# Minibinder design against a Crinkler effector N-terminal domain

The target is a Crinkler effector protein N-terminal domain-containing protein from Agaricomycetidae, and the sequence used may be only part of the full protein.

Target sequence: MSGTLDLNCLVLGHDPSHIFPIEIGESKTVGALKKSIKDEKRPAFDHVPADTLLPWKVSIPVNRNLNENLSKLNFVDEDLLLPVKRLSGVFSDQPEDEHLHIIVRVLPAESQPQLNLNCLVLDDDTSRIFLIEIAERKTVGALRKAIKDEKEHAFQHVDADALLLWKIFLPIN

Its site consists of two exposed strand edges, a neighboring helix and the surrounding loops. The binder is a 65-residue miniprotein with two short strands and three helices.

Starting binder: NIFIAGEKLDEDVLRRVARAEAKLYREAGIDDPDLTFENVLARVRKNRLAVRGGEYLEEIERRFQ

The two are predicted to dock like this:
């Protein structure tokens, strides 16, 4: 029987009384967890895209020392849970009861730098280079979907996750 | 930075990507003797992004700068 995880989550900066549980299948990804977190925080997160939620794994007892213990943690980018990672790879078992398991940082919209990416469908003439504007904190999967949406006719028979991308470095000046 | 998008993986596709890259260099006016077709093709082989798509774009920018 495939297992589910019960994960206690908290948005960074919120009062510990706002810890909320998420029940989610262990075979689901961190990306799916972010969507579940967004859904659980309706209506407050209606304006928050799920991909601007930044989750970290923690294991902190839920007691009167929680805020003190949280203040000792550093949430560095290297430890950020990647959206593709399966939860079974993050938690090998159901984590400890009465612990906080996931801290989520909400990235404000004004702090999301944008990329302007020149894209070209293979075999198109270079005059058909097109621009995709996308937040740099979005994933390669989001880029694939944006490219497919822009070039629907060229890729109408291809799922976005089956697109192959090559990054080309132009030496400039 | 330019992303080339395609739908199949085989040697012919890799060579077509390498030709597209070389064309972009010529149109940009880049005349570098180290940009032989063989060197461009080698770069194409290693620069393919993974199909799963879970990596953040900022990480890709750091890795390939």
């Amino acid at each position: 029987m495939s297992g589910t995880l019960d994960l206690n989550c908290l948005v960074l900066g919120h009062d510990p009384s706002h810890i909320f549980p998420i029940e989610i299948g262990e075979s689901k990804t961190v990306g799916a967890l972010k969507k579940s977190i967004k859904d659980e925080k309706r209506p407050a997160f209606d304006h928050v895209p799920a991909d601007t939620l930044l989750p970290w794994k923690v294991s902190i007892p839920v007691n009167r020392n929680l805020n003190e213990n949280l203040s000792k943690l550093n949430f560095v980018d290297e430890d950020l849970l990647l959206p593709v990672k399966r939860l079974s790879g993050v938690f090998s078992d159901q984590p400890e009861d009465e612990h906080l398991h996931i801290i989520v940082r909400v990235l404000p919209a004004e702090s999301q730098p944008q990329l302007n990416l020149n894209c070209l469908v293979l075999d198109d003439d270079t005059s058909r280079i097109f621009l995709i504007e996308i937040a740099e904190r979005k994933t390669v999967g989001a880029l694939r979907k944006a490219i497919k949406d822009e070039k629907e006719h060229a890729f109408q028979h291809v799922d976005a996750d089956a697109l192959l991308l090559w990054k080309i470095f132009l030496p400039i000046n | 930075n330019i992303f080339i998008a395609g739908e199949k993986l085989d040697e012919d596709v890799l060579r077509r990507v390498a030709r597209a890259e070389a064309k972009l260099y010529r149109e940009a006016g880049i005349d570098d003797p180290d940009l032989t077709f063989e060197n461009v093709l080698a770069r194409v082989r290693k620069n393919r992004l993974a199909v799963r798509g879970g990596e953040y774009l900022e990480e890709i920018e750091r890795r390939f700068q």

All structures and binding effects here are computed, and none has been tested by experiment. Each design is compared with the parent sequence, the best one up to that point. Residues numbered above 100 belong to the target, and the rest to the binder.

## The strands and their flanking helices

The model suggests that L9F, L49I and E59D together leave affinity about where it was. F9 only grazes target L164, which L9 rests against, and I49 loses the hold of L49 on target R144 and L165. Position 59 has no lasting contact either way. The contacts do not explain why these losses cost so little, and the parent sequence stays.

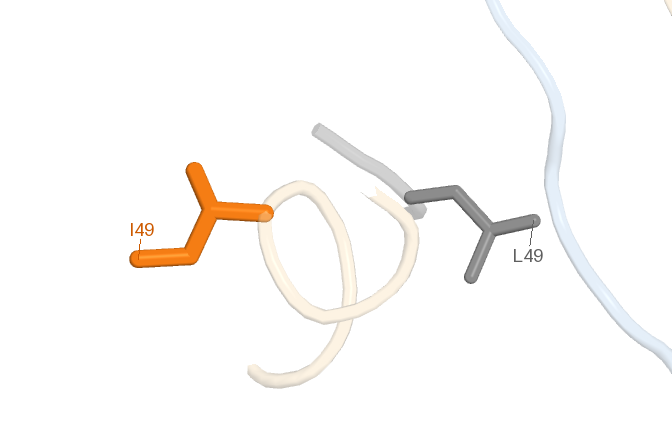
L49I with the old binder overlaid on the new pose, the old side chain gray and the new orange; target residues, blue in these close-ups, are too distant to appear. In every panel, a dashed line is a polar contact in that particular model; only those that persist from model to model count as bonds in the text.

E21K, R48I and E58Y in the binder: likely a better binder than the parent sequence. Positions 21 and 48 still lie against target I168 and W166, respectively. Y58 keeps the backbone bond to target E136, removes an acid from beside that acid, and adds contact with P108 and a hydrogen bond to the V106 backbone. Relief of repulsion is a plausible contributor, though no replacement is isolated. All three carry forward.

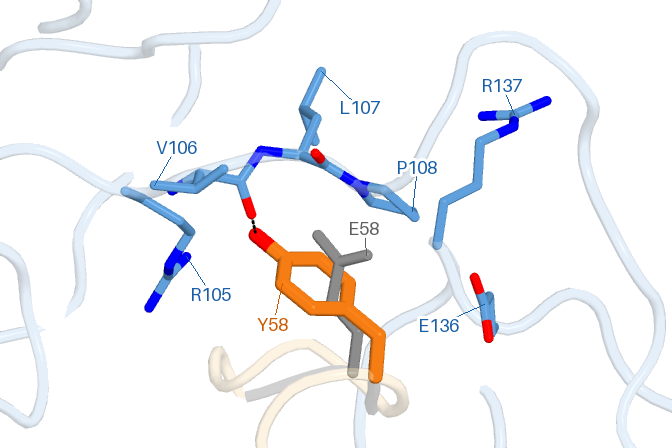
E58Y, with the old binder overlaid on the new pose, near target V106, P108 and E136.

The Y25R, L57G and E59D replacements compromise predicted affinity, and the model finds no reliable placement for the binder. In the parent sequence, Y25 meets target F169 and L170, E59 pairs with R105, and L57 nestles among L115, I134, V140 and L143. Glycine would empty that hydrophobic pocket, making L57G a reasonable suspect. The design is dropped.

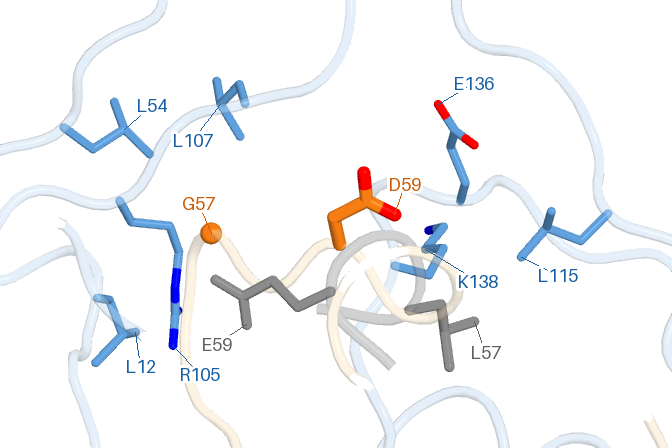
L57G and E59D, overlaid on the earlier pose, near target R105, L115, E136 and K138.

F3L, I30K and I60A, applied to the parent sequence, yield what is predicted to be a looser binder. L3 touches target C119 but no longer reaches L143 or L165. K30 loses the isoleucine's packing on target L170 and P171, and A60 hardly meets V140. Reduced hydrophobic contact probably outweighs a regained salt bridge from binder E61 to target K167. None is kept.

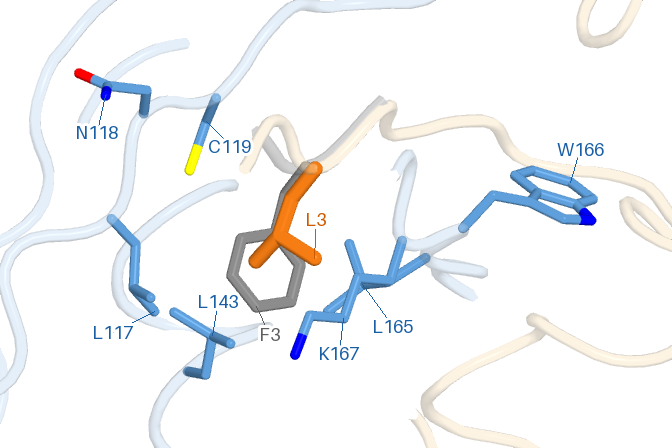
F3L among target L117, C119, L143, L165 and K167.

## The first strand and its neighbors

The model suggests that N1Q with A5G leaves affinity far higher than before. The pose shifts, and the first strand slides by one residue. Q1 takes over the backbone bond to target I168, while I2 inherits the pocket at L117, L143 and L165 from F3. F3 now faces target L120 and I168. G5 bonds to the L164 backbone, and I4 takes the former place of A5 while also reaching V121 and I147. This fuller packing may explain the gain, which belongs to the pair. Both carry forward.

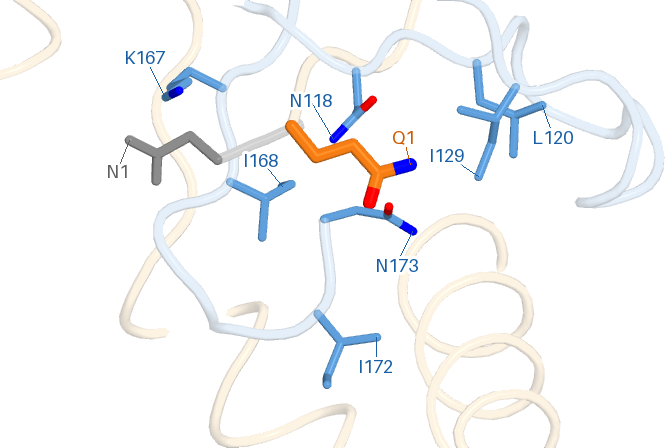
N1Q near target N118, I168 and N173.

I2W and V51A in the binder: likely a far poorer binder than the parent sequence, with no dependable pose. I2 fills the pocket lined by target L117, C119, L143 and L165, and V51 covers V140 and L165. One side chain grows and the other shrinks, and this design cannot separate their effects. It is set aside.

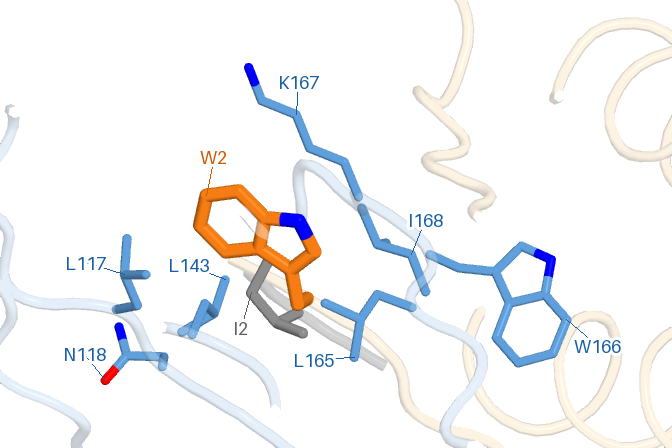
I2W beside target L117, L143, L165 and K167.

The F3Y and E61Y replacements severely compromise predicted affinity and leave the pose uncertain. F3 lies on target L120 and I168, a nonpolar surface that may not accommodate a hydroxyl. E61 touches target L115 and forms a salt bridge with K167 that tyrosine cannot make. Neither is adopted.

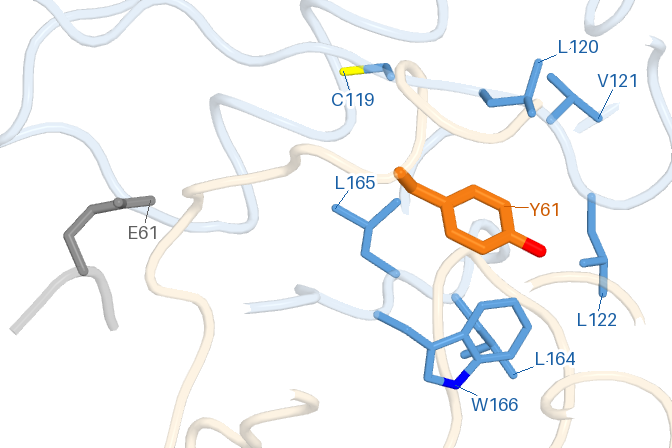
E61Y, overlaid on the earlier pose, with target L120, V121, L165 and W166.

L24F and E55R together yield a much looser binder in the prediction, which settles on no trustworthy complex. L24 fits against target T126 and I129, where a ring might be too bulky. E55 bonds to target V140 through its backbone, so its contacts do not explain any harm from reversing the charge. The parent sequence stands.

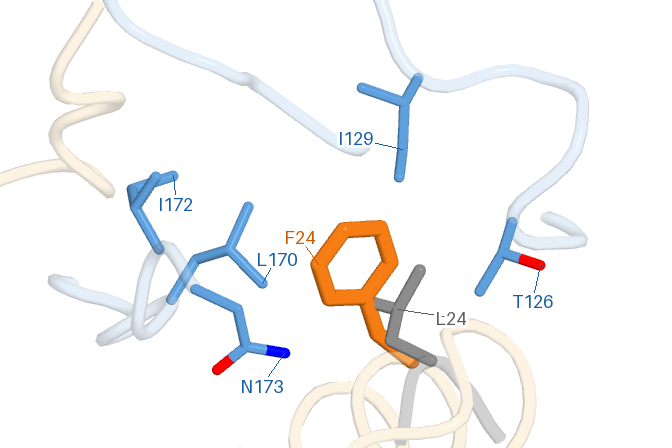
L24F near target T126, I129 and L170.

The model suggests that I2W with G6R leaves affinity higher than before. W2 keeps the isoleucine's pocket and its backbone bonds to target N118 and L120, presumably covering more surface. R6 lies against target V158, whereas G6 only skims A162 and L164. Since tryptophan can fit here, suspicion for the earlier loss falls on V51A, although R6 might be compensating. Both replacements carry forward.

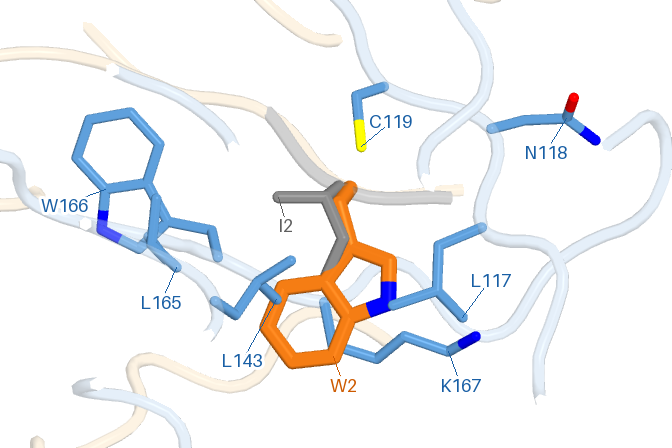
I2W among target L117, C119, L143, L165 and K167.

I4V and F64Y in the binder: likely far poorer than the parent sequence, and not placed with any certainty. I4 is surrounded by target C119, L120, V121, I147, F155, L163 and L165, so removing even one carbon could leave a cavity. F64 rests on target F169, and tyrosine adds polarity there. The pair is discarded.

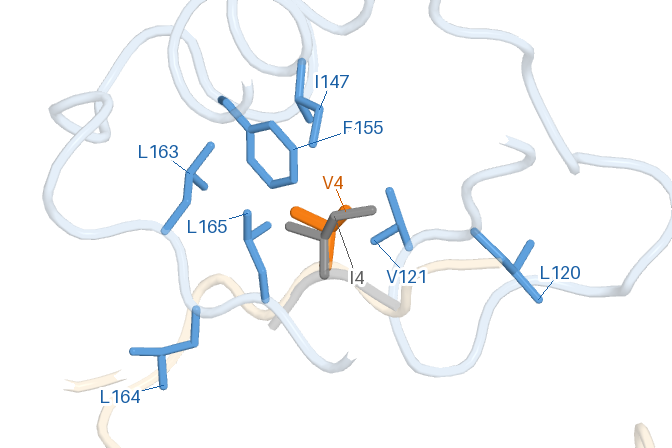
I4V among target V121, I147, F155, L163 and L165.

## The loops and the hydrophobic center

The I4V and V51A replacements sharply compromise predicted affinity, and no credible pose emerges. Both trim side chains that meet target L165, I4 from the first strand and V51 from a loop. Each has already appeared in a much weaker design, which supports a need for bulk without proving it for either. Neither is kept.

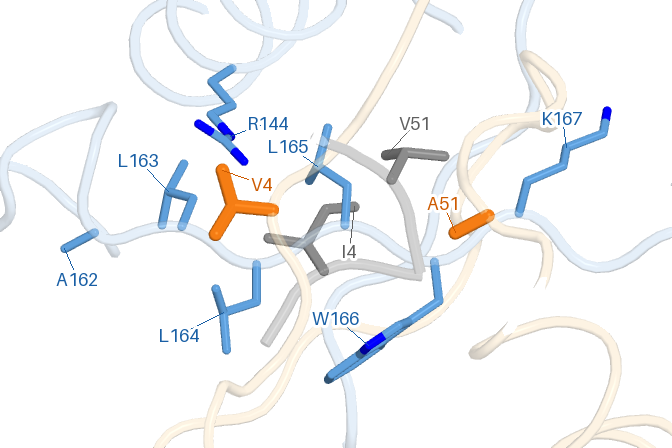
I4V and V51A, overlaid on the earlier pose, with target R144, L163, L164 and L165.

R6A and E7D, applied to the parent sequence, yield a binder expected to be far looser. A6 cannot reach target V158, and D7, like E7, only brushes the surface. Nearby, binder F3 loses its packing on target W166, I4 on L163, and V13 on L122. Shortening these loop side chains may therefore unsettle the adjoining strand and helix. R6 and E7 stay.

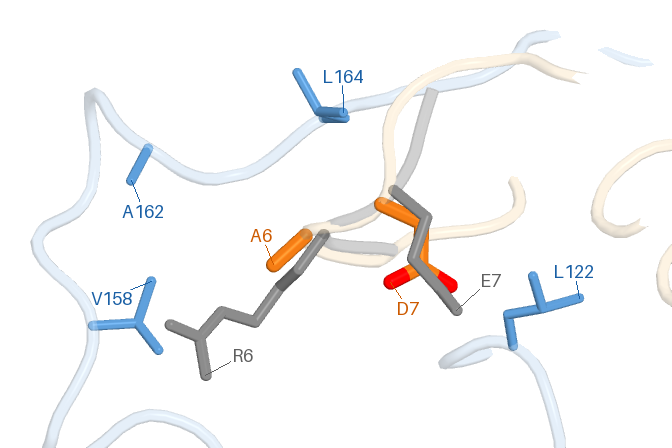
R6A and E7D near target L122, V158, A162 and L164.

The model suggests that G53Y with Y58N leaves affinity far lower than before, without a convincing pose. G53 bonds backbone to backbone with target G141, a close approach that may leave no room for a ring. Asparagine would also give up much of the surface that Y58 presents to target E136 and R137. The design is dropped.

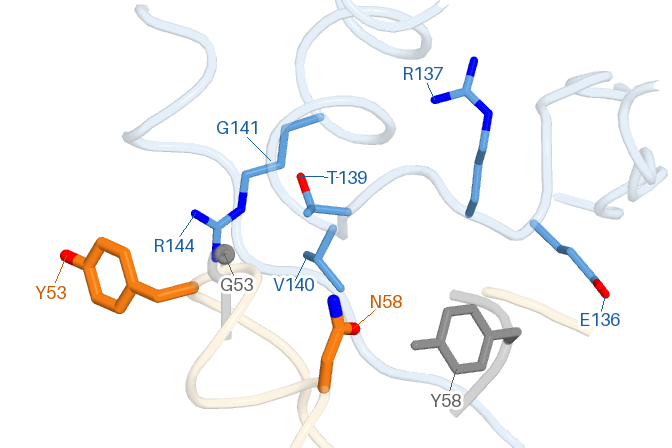
G53Y and Y58N, overlaid on the earlier pose, near target E136, R137, V140 and G141.

V51L and R52M in the binder: likely a much poorer binder than the parent sequence. L51 retains target L165 but leaves V140. Both new residues make backbone hydrogen bonds with target R144, and M52 touches L164, yet binder G53 loses its bond to G141. The loop appears to move away from the start of the target helix, and its new contacts seem not to compensate. The pair is not retained.

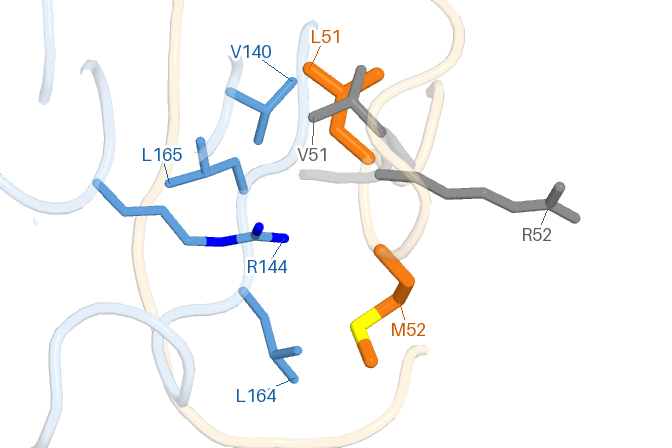
V51L and R52M near target V140, R144, L164 and L165.

The F3Y, V51A and E61Y replacements greatly compromise predicted affinity, leaving the binder's position unresolved. They put a hydroxyl where F3 meets target L120, L122, W166 and I168, reduce the cover over V140 and L165, and remove the acid paired with K167. This echoes earlier results without singling out a cause, and the parent sequence stays.

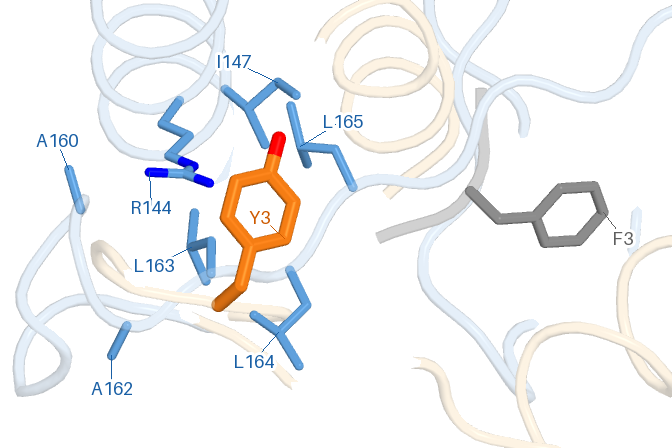
F3Y, overlaid on the earlier pose, with target I147, L163, L164 and L165.

F3I, I4T and R16K together yield a far looser predicted binder with no well-defined pose. The first removes the ring that lies on target W166, and the second puts a smaller, polar side chain into the pocket at V121, I147 and F155. K16 keeps the charge but may not match the reach of R16 to target L122 and D123. None carries forward.

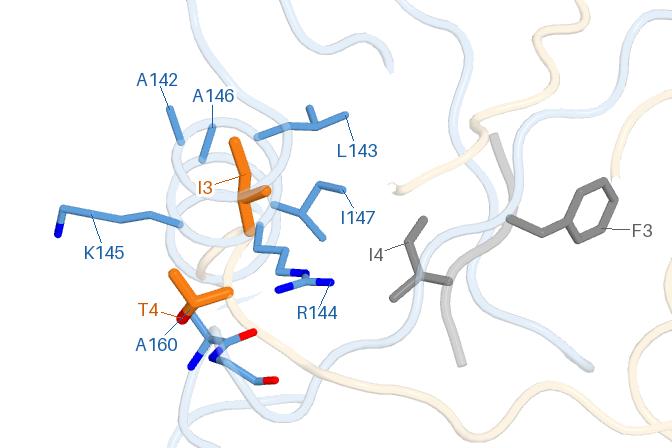
F3I and I4T, overlaid on the earlier pose, with target L143, R144 and I147.

## What the target asks of a binder

The best design carries N1Q, I2W, A5G, G6R, E21K, R48I and E58Y. It is predicted to bind far better than the start, and its interface is modeled with confidence.

Final binder: QWFIGREKLDEDVLRRVARAKAKLYREAGIDDPDLTFENVLARVRKNILAVRGGEYLYEIERRFQ

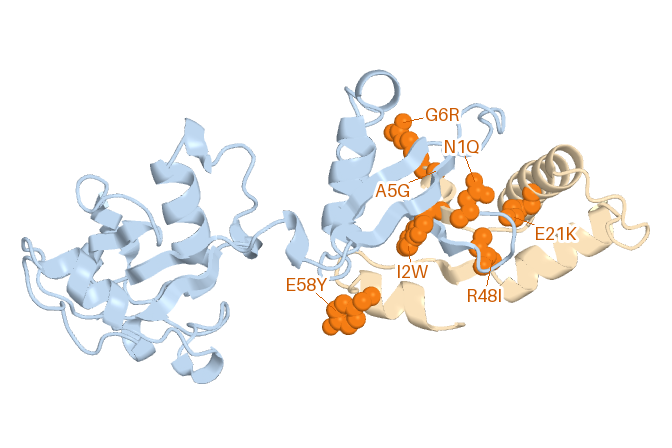
The whole final complex, with the target pale blue, the binder pale orange and side chains that differ from the start as orange spheres.

The predictions favor a first strand that pairs with both target edges, around N118–L122 and L164–I168, in the register obtained with Q1 and G5. Its side chains should be hydrophobic: tryptophan or isoleucine at position 2 against target L117 and L143, phenylalanine at 3 over L120 and W166, and isoleucine at 4 against V121, I147 and F155. Arginine at 6 extends the contact to target V158.

Beyond that strand, they favor valine at 51 over target V140 and L165, glycine at 53 beside G141, leucine at 57 in the pocket at L115 and I134, and tyrosine at 58 along E136. At the rim, binder R16, K23, E61 and R62 complement the charges of target D123, D125, K167 and E136, respectively.

They disfavor shrinking the buried side chains or making them polar, reshaping the loop at 51–53, shortening residues 6 and 7 together, and probably placing an acid beside target E136. Because every replacement is made in combination, these preferences for single positions remain inferences.